Interviewer: The target is a MarR family winged helix-turn-helix transcriptional regulator from Brevibacillus, and the binder is a nanobody.

Target sequence: MPFPSDVLLAISKRMTDSSWEILQILKSKESLAILDLMALSQLKQSKFSTELARLDGAALIEQQKDPKDNRRIFVSINENGLAIMSYRS

Starting design: QVQLQESGGGLEQAGDSLRLSCAASGLSISIKSFGWFRQAPGKEREFVAYIRGSDGSTYYTNSVKGRFTISRDNAKNTVYLQMNSLKPEDTAVYYCARKLGGGDPRSVEGYYYWGQGTQVTVSS

In silico complex, binder last:
Amino acid sequence: MPFPSDVLLAISKRMTDSSWEILQILKSKESLAILDLMALSQLKQSKFSTELARLDGAALIEQQKDPKDNRRIFVSINENGLAIMSYRS
Amino acid sequence: QVQLQESGGGLEQAGDSLRLSCAASGLSISIKSFGWFRQAPGKEREFVAYIRGSDGSTYYTNSVKGRFTISRDNAKNTVYLQMNSLKPEDTAVYYCARKLGGGDPRSVEGYYYWGQGTQVTVSS
Repeated sequence: MPFPSDVLLAISKRMTDSSWEILQILKSKESLAILDLMALSQLKQSKFSTELARLDGAALIEQQKDPKDNRRIFVSINENGLAIMSYRS
Repeated sequence: QVQLQESGGGLEQAGDSLRLSCAASGLSISIKSFGWFRQAPGKEREFVAYIRGSDGSTYYTNSVKGRFTISRDNAKNTVYLQMNSLKPEDTAVYYCARKLGGGDPRSVEGYYYWGQGTQVTVSS
């Protein structure tokens, strides 16, 4: 179940344009290796890491290690990440 | 620990229906993408059906279109394959699997968690 609407609204006010764009990429692709997501975002590593941490800390995404190569990480949008997209102003 | 457990396989006659279940543990299936594959004796594992997590859209291999339906029940954390109008050529071990990444849903390459399989046997 996604977060209540008042929680989603509060989180949405703390989102940046870059964090919205990362969510949009994940909505369209569902799941991506972290380096592919960074490349599509066109953000430099430091800003990408900051925005990804923002999304992860808000519980809008999930990260999962690649079982074939434990140095790769996949990023996926979750129910809260999908729900919050309707709050973008 | 993520685990996928298939069940519901069995011996059926041609024309019968059967529903396979894939119970997930260690993750919520909500908005996640899953596929069903099958492997007949002496053959490679082949794509059967896929459900996209974000929008619920589905894809099927041509030989099962109109007969098989992939679905999910988030409350039971289970993915299903409804198999109608079974044919002897549907005889196989059926596997469910979780897709990660944006690659072709019909390829085994993008599936990282697999169940142990459930046998479906269809006699004429």

How does it sit?

Designer: Structures and binding outcomes alike are computer predictions, not measurements. Numbering is sequential along each chain. In CDR1, Ser30 and Ile31 lie against the target around Glu79, and Lys32 pairs with its Glu62. The binder's Ser33 and CDR2 converge on target Glu30. CDR3 reaches target Ser31, Phe74 and the stretch from Gln64 to Lys68.

Interviewer: Can S54Y, in CDR2, be regarded as beneficial?

Designer: No, it is predicted to be inconsequential. Ser54 hydrogen-bonds to target Glu30, whereas tyrosine rests against target Lys27 and Leu82. Two CDR3 hydrogen bonds to target Gln64 also disappear, so gains and losses may cancel.

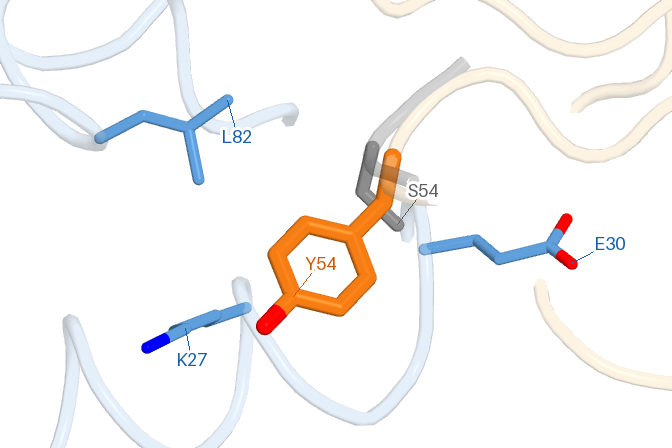
S54Y with target Lys27, Glu30 and Leu82; close-ups show the old side chain gray, the new one orange and target residues blue. Throughout, dashed lines are the polar contacts of just the one model drawn; the text goes by what most predictions agree on, which may be fewer bonds.

Interviewer: Relative to the parent sequence, is Y112S in CDR3 a tighter or looser binder?

Designer: Neither; predicted affinity is similar. The tyrosine covers target Asp66, Pro67, Lys68 and Phe74, while serine keeps only Pro67. Hydrogen bonds rearrange elsewhere in CDR3, perhaps compensating.

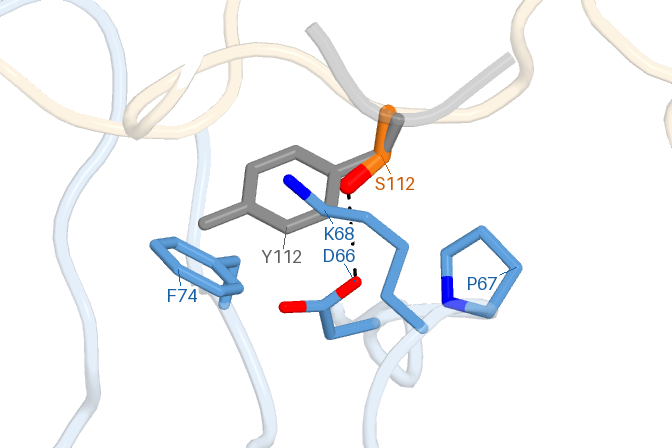
Y112S with target Asp66, Pro67, Lys68 and Phe74.

Interviewer: Would L100S, in CDR3, be a gain or a loss?

Designer: A predicted loss. Leu100 lies against target Phe74, and with serine there is no reliable placement of the binder. A small polar group probably cannot replace that hydrophobic contact.

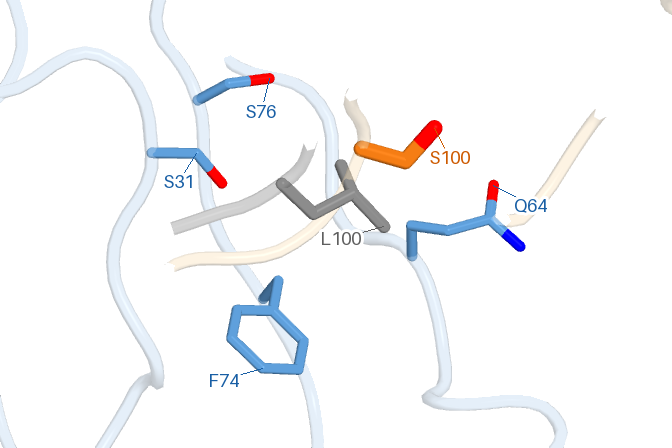
L100S with target Ser31, Gln64, Phe74 and Ser76.

Interviewer: Is S54V beneficial?

Designer: Yes, in the prediction, and it joins the parent sequence. Valine gives up the hydrogen bond to target Glu30 but still touches it. The binder's Ile31 now reaches target Ile77, and its Arg52 bonds to the backbone of target Ser28. A compact nonpolar group may seat these loops better than serine or bulky tyrosine.

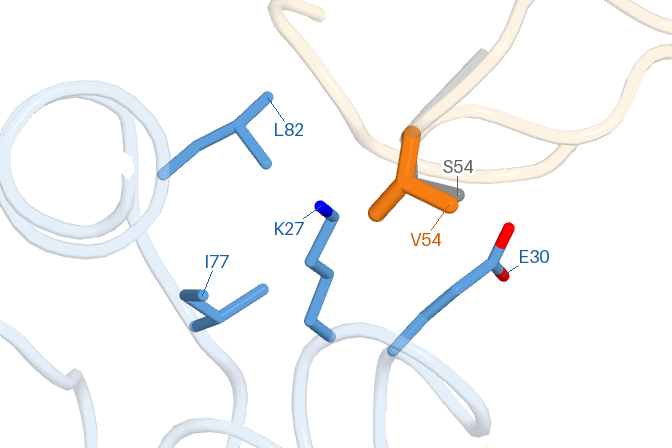
S54V with target Lys27, Glu30, Ile77 and Leu82.

Interviewer: Is the G53K candidate tighter or looser?

Designer: Much looser, as modelled. Gly53 in CDR2 only grazes target Glu30, and lysine leaves the docking uncertain despite its complementary charge. The loop may need glycine's small size or backbone freedom.

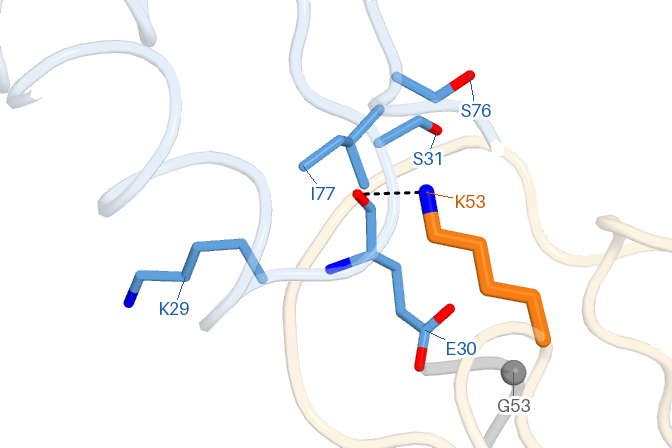
G53K with target Lys29, Glu30, Ser31, Ser76 and Ile77.

Interviewer: Would L100N be a gain or a loss?

Designer: A large predicted loss, with no dependable binding arrangement. Asparagine is near leucine in size but polar, which suggests that target Phe74 needs a greasy partner.

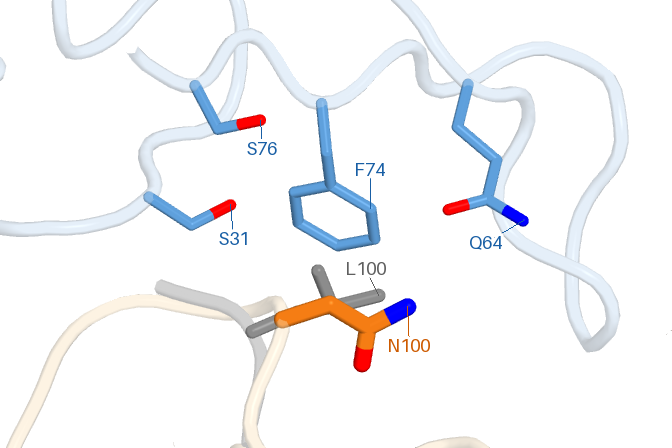
L100N with target Ser31, Gln64, Phe74 and Ser76.

Interviewer: Does S30D, in CDR1, help engage the target?

Designer: No, it is predicted to be detrimental. Serine hydrogen-bonds to target Glu79. Aspartate instead puts a negative charge beside that glutamate, and repulsion is the likely cost.

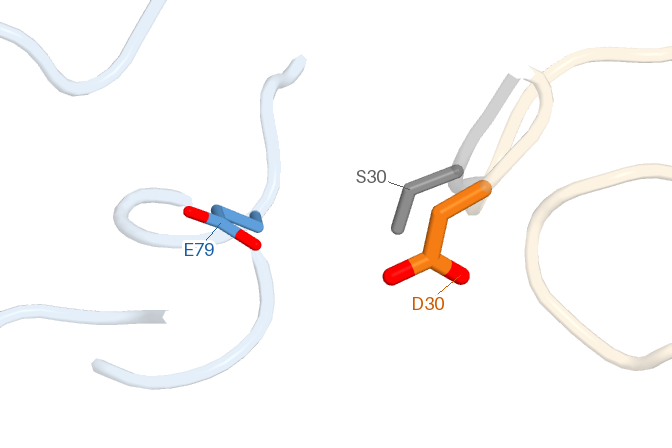
S30D with target Glu79.

Interviewer: Does G102D, in CDR3, bind more tightly or more loosely?

Designer: More tightly, by prediction, so the parent sequence now carries S54V+G102D. Glycine here just brushes target Ser31 and Leu32. Aspartate forms a salt bridge with target Lys29 and leans on Leu32. That apparently outweighs the like charge of nearby target Asp36 and a lost backbone bond from the binder's Gly101 to target Ser31.

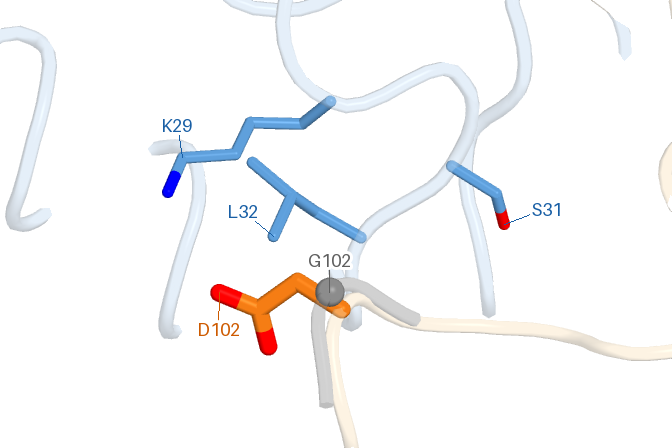
G102D with target Lys29, Ser31 and Leu32.

Interviewer: Is Y113W, in CDR3, a gain or a loss?

Designer: Neither is predicted. In this parent sequence, Tyr113 touches target Pro67 and bonds to the Lys65 backbone. Tryptophan trades that bond for contact with target Gln64, seemingly an even exchange.

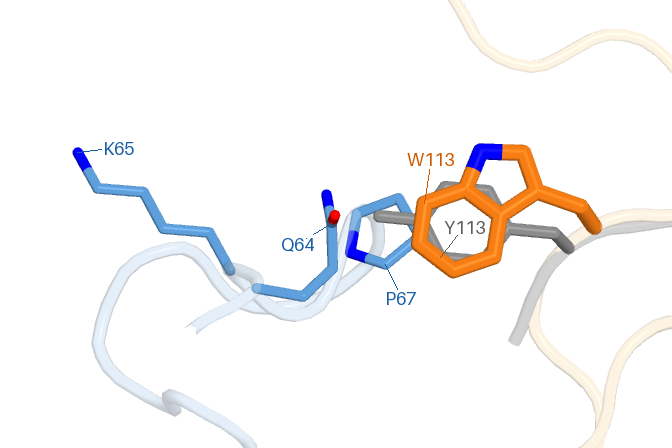
Y113W with target Gln64, Lys65 and Pro67.

Interviewer: Can Y112F be considered beneficial?

Designer: No, predicted binding hardly moves. Phenylalanine keeps the contacts with target Asp66, Pro67 and Phe74 but drops a hydrogen bond that the tyrosine now makes to target Arg72. The hydroxyl looks dispensable.

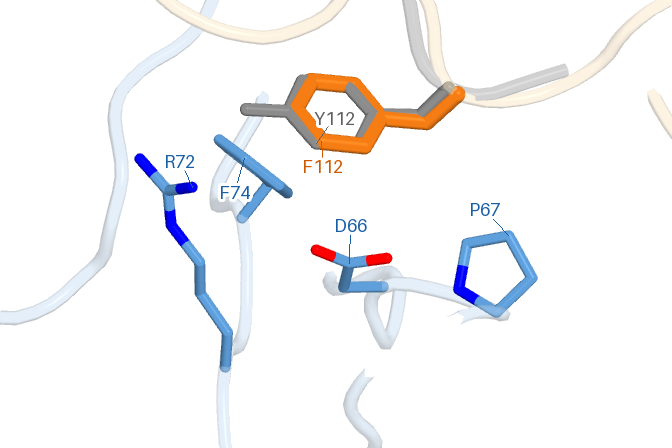
Y112F with target Asp66, Pro67, Arg72 and Phe74.

Interviewer: Is L100Y tighter or looser than the parent sequence?

Designer: Looser, in the model. Tyrosine still meets target Phe74 and adds Gln64, so the contacts don't explain the decline. Its larger, flat ring may fit less well.

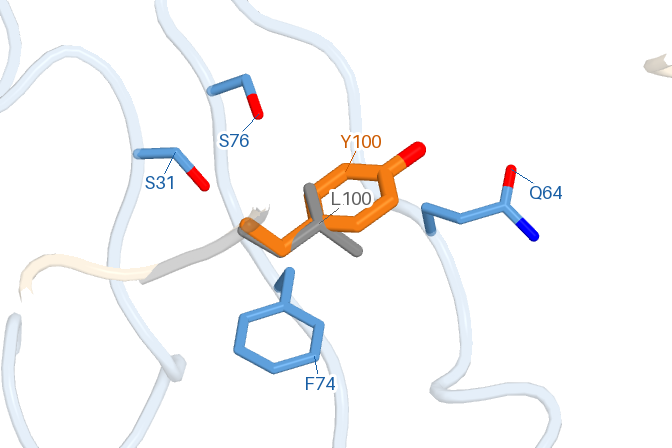
L100Y with target Ser31, Gln64, Phe74 and Ser76.

Interviewer: Would Y112H be a gain or a loss?

Designer: Neither, as computed. Histidine covers the same target Asp66, Pro67 and Phe74, and hydrogen-bonds to Asp66 in place of Arg72. With serine and phenylalanine also tolerated, this position seems permissive.

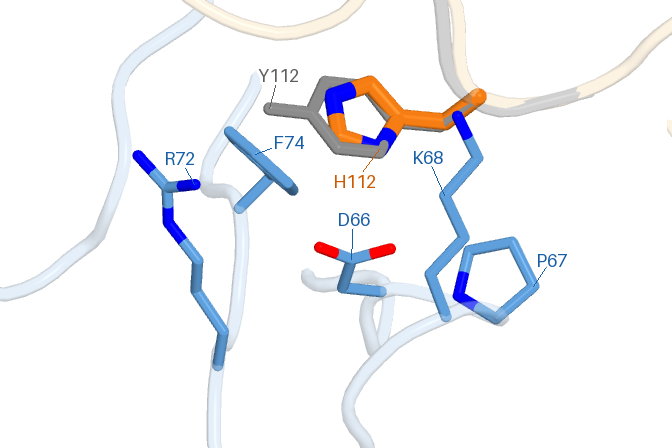
Y112H with target Asp66, Pro67, Lys68, Arg72 and Phe74.

Interviewer: Is K99N, in CDR3, beneficial?

Designer: No, it is predicted to be strongly detrimental. Lys99 has no lasting contact with the target, yet asparagine leaves no convincing bound pose. Contacts cannot account for this; the lysine may support the loop's shape.

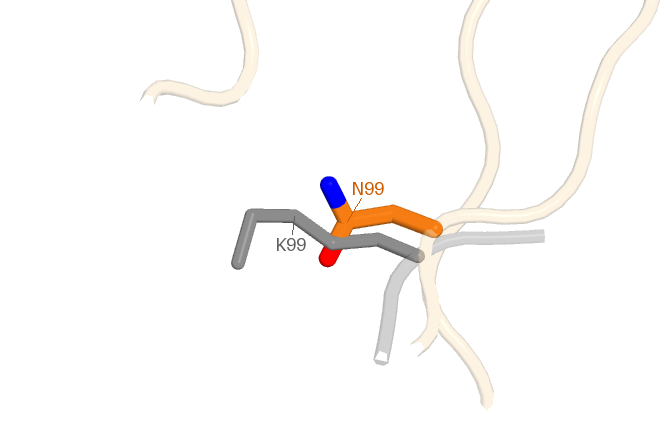
K99N, with no target residue close enough to draw.

Interviewer: Is I31V, in CDR1, tighter or looser?

Designer: Tighter, as predicted, and it is carried into the parent sequence. Isoleucine touches target Ile77, Asn78 and Leu82; valine keeps the latter two and exchanges Ile77 for Glu79. Being one carbon smaller may let it settle better against that helix.

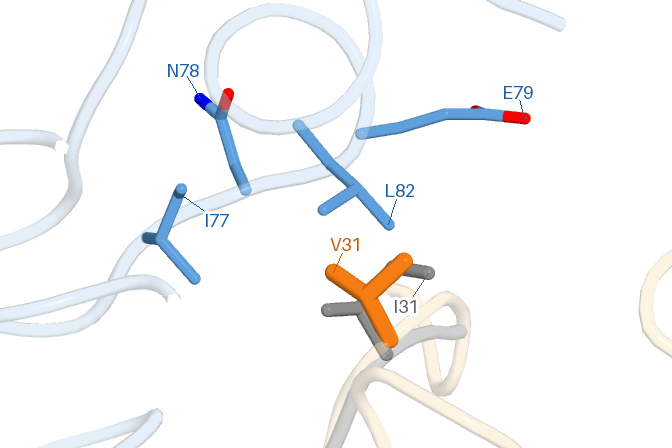
I31V with target Ile77, Asn78, Glu79 and Leu82.

Interviewer: Would G103A, in CDR3, be a gain or a loss?

Designer: Neither, in the model. Glycine and alanine both lack steady target contact. Salt bridges from the binder's Arg98 to target Glu30 and its Asp102 to target Lys29 vanish without evident cost, which cautions against crediting any single bridge too heavily.

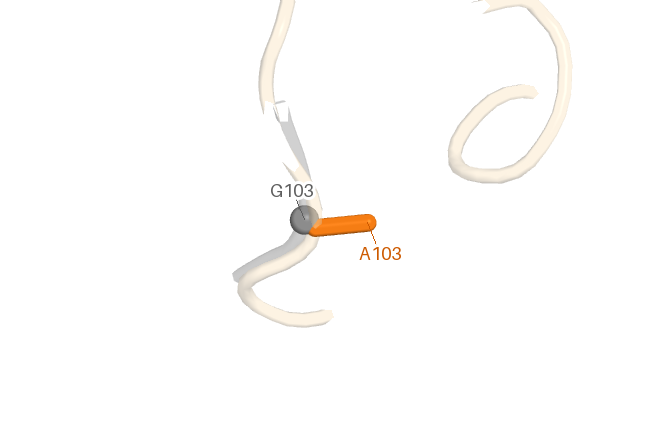
G103A, with no target residue close enough to draw.

Interviewer: Does L100V benefit engagement?

Designer: No, it is expected to weaken binding. Valine retains target Phe74, touches Gln64 and makes a backbone bond to Ser31, while contacts around target Glu30 reshuffle. The cause is unclear, but hydrophobicity alone seems insufficient; leucine's length and shape may matter too.

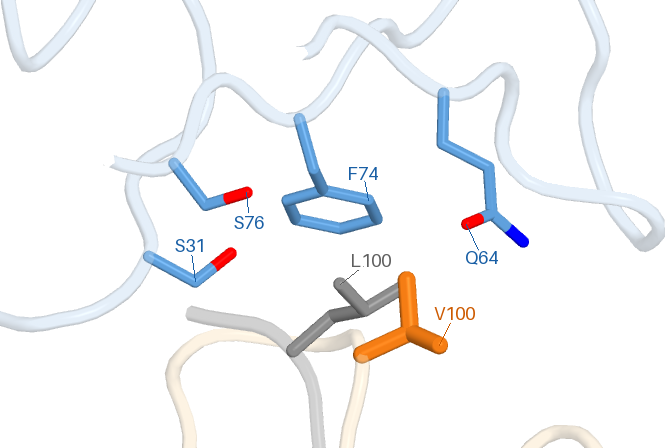
L100V with target Ser31, Gln64, Phe74 and Ser76.

Interviewer: Is G101R, in CDR3, tighter or looser?

Designer: Looser, by prediction. Glycine's backbone bonds to target Ser31. Arginine loses that bond, reaches target Phe74 and pairs with Asp36, but also approaches the target's positive Arg72. The binder's Val54 and Asp102 lose contacts too, so repulsion and displacement may outweigh the new bridge.

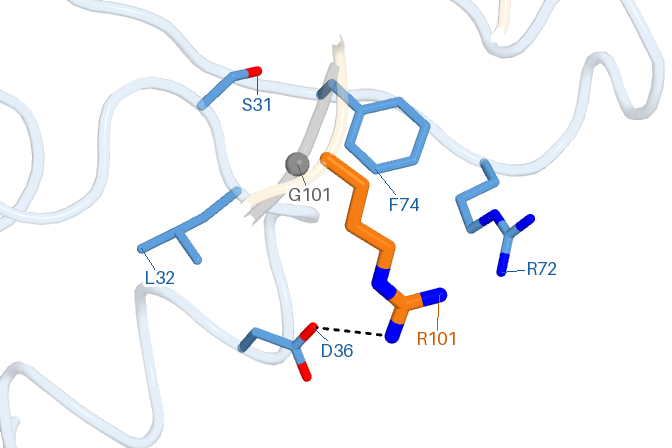
G101R with target Ser31, Leu32, Asp36, Arg72 and Phe74.

Interviewer: Which design comes out best?

Designer: The one carrying I31V+S54V+G102D. Its predicted binding is far better than the starting design's, though confidence in the modelled interface is moderate.

Final design: QVQLQESGGGLEQAGDSLRLSCAASGLSISVKSFGWFRQAPGKEREFVAYIRGVDGSTYYTNSVKGRFTISRDNAKNTVYLQMNSLKPEDTAVYYCARKLGDGDPRSVEGYYYWGQGTQVTVSS

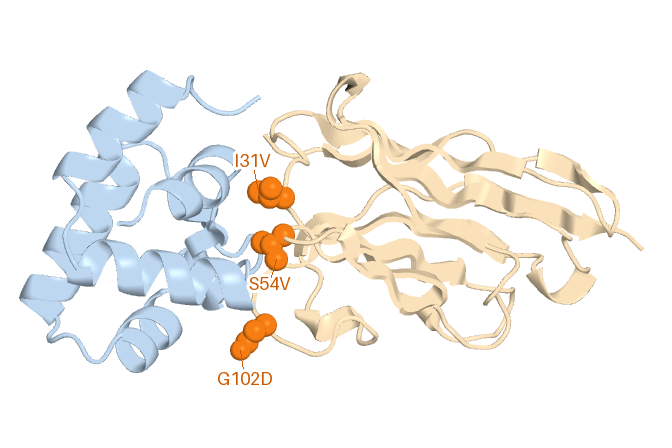
The final complex, target pale blue and binder pale orange, with side chains that differ from the start as orange spheres.

Interviewer: What does this target want from a binder?

Designer: The predictions favor leucine at binder position 100 against target Phe74, compact valines at 31 by the Glu79 helix and at 54 by Glu30, and aspartate at 102 beside target Lys29 and Leu32. They favor keeping Ser30, Lys99 and the glycines at 53 and 101. The binder's Lys32 pairs with target Glu62, its Ser33 and Arg98 meet Glu30, and its Arg52 bonds to the Ser28 backbone, though no edit tests these directly. Binder positions 112 and 113, over target Pro67, tolerate the changes tried, as does 103.

The predictions disfavor a negative charge facing target Glu79, long basic side chains at binder positions 53 and 101, asparagine at 99, and polar, shorter or aromatic replacements for Leu100.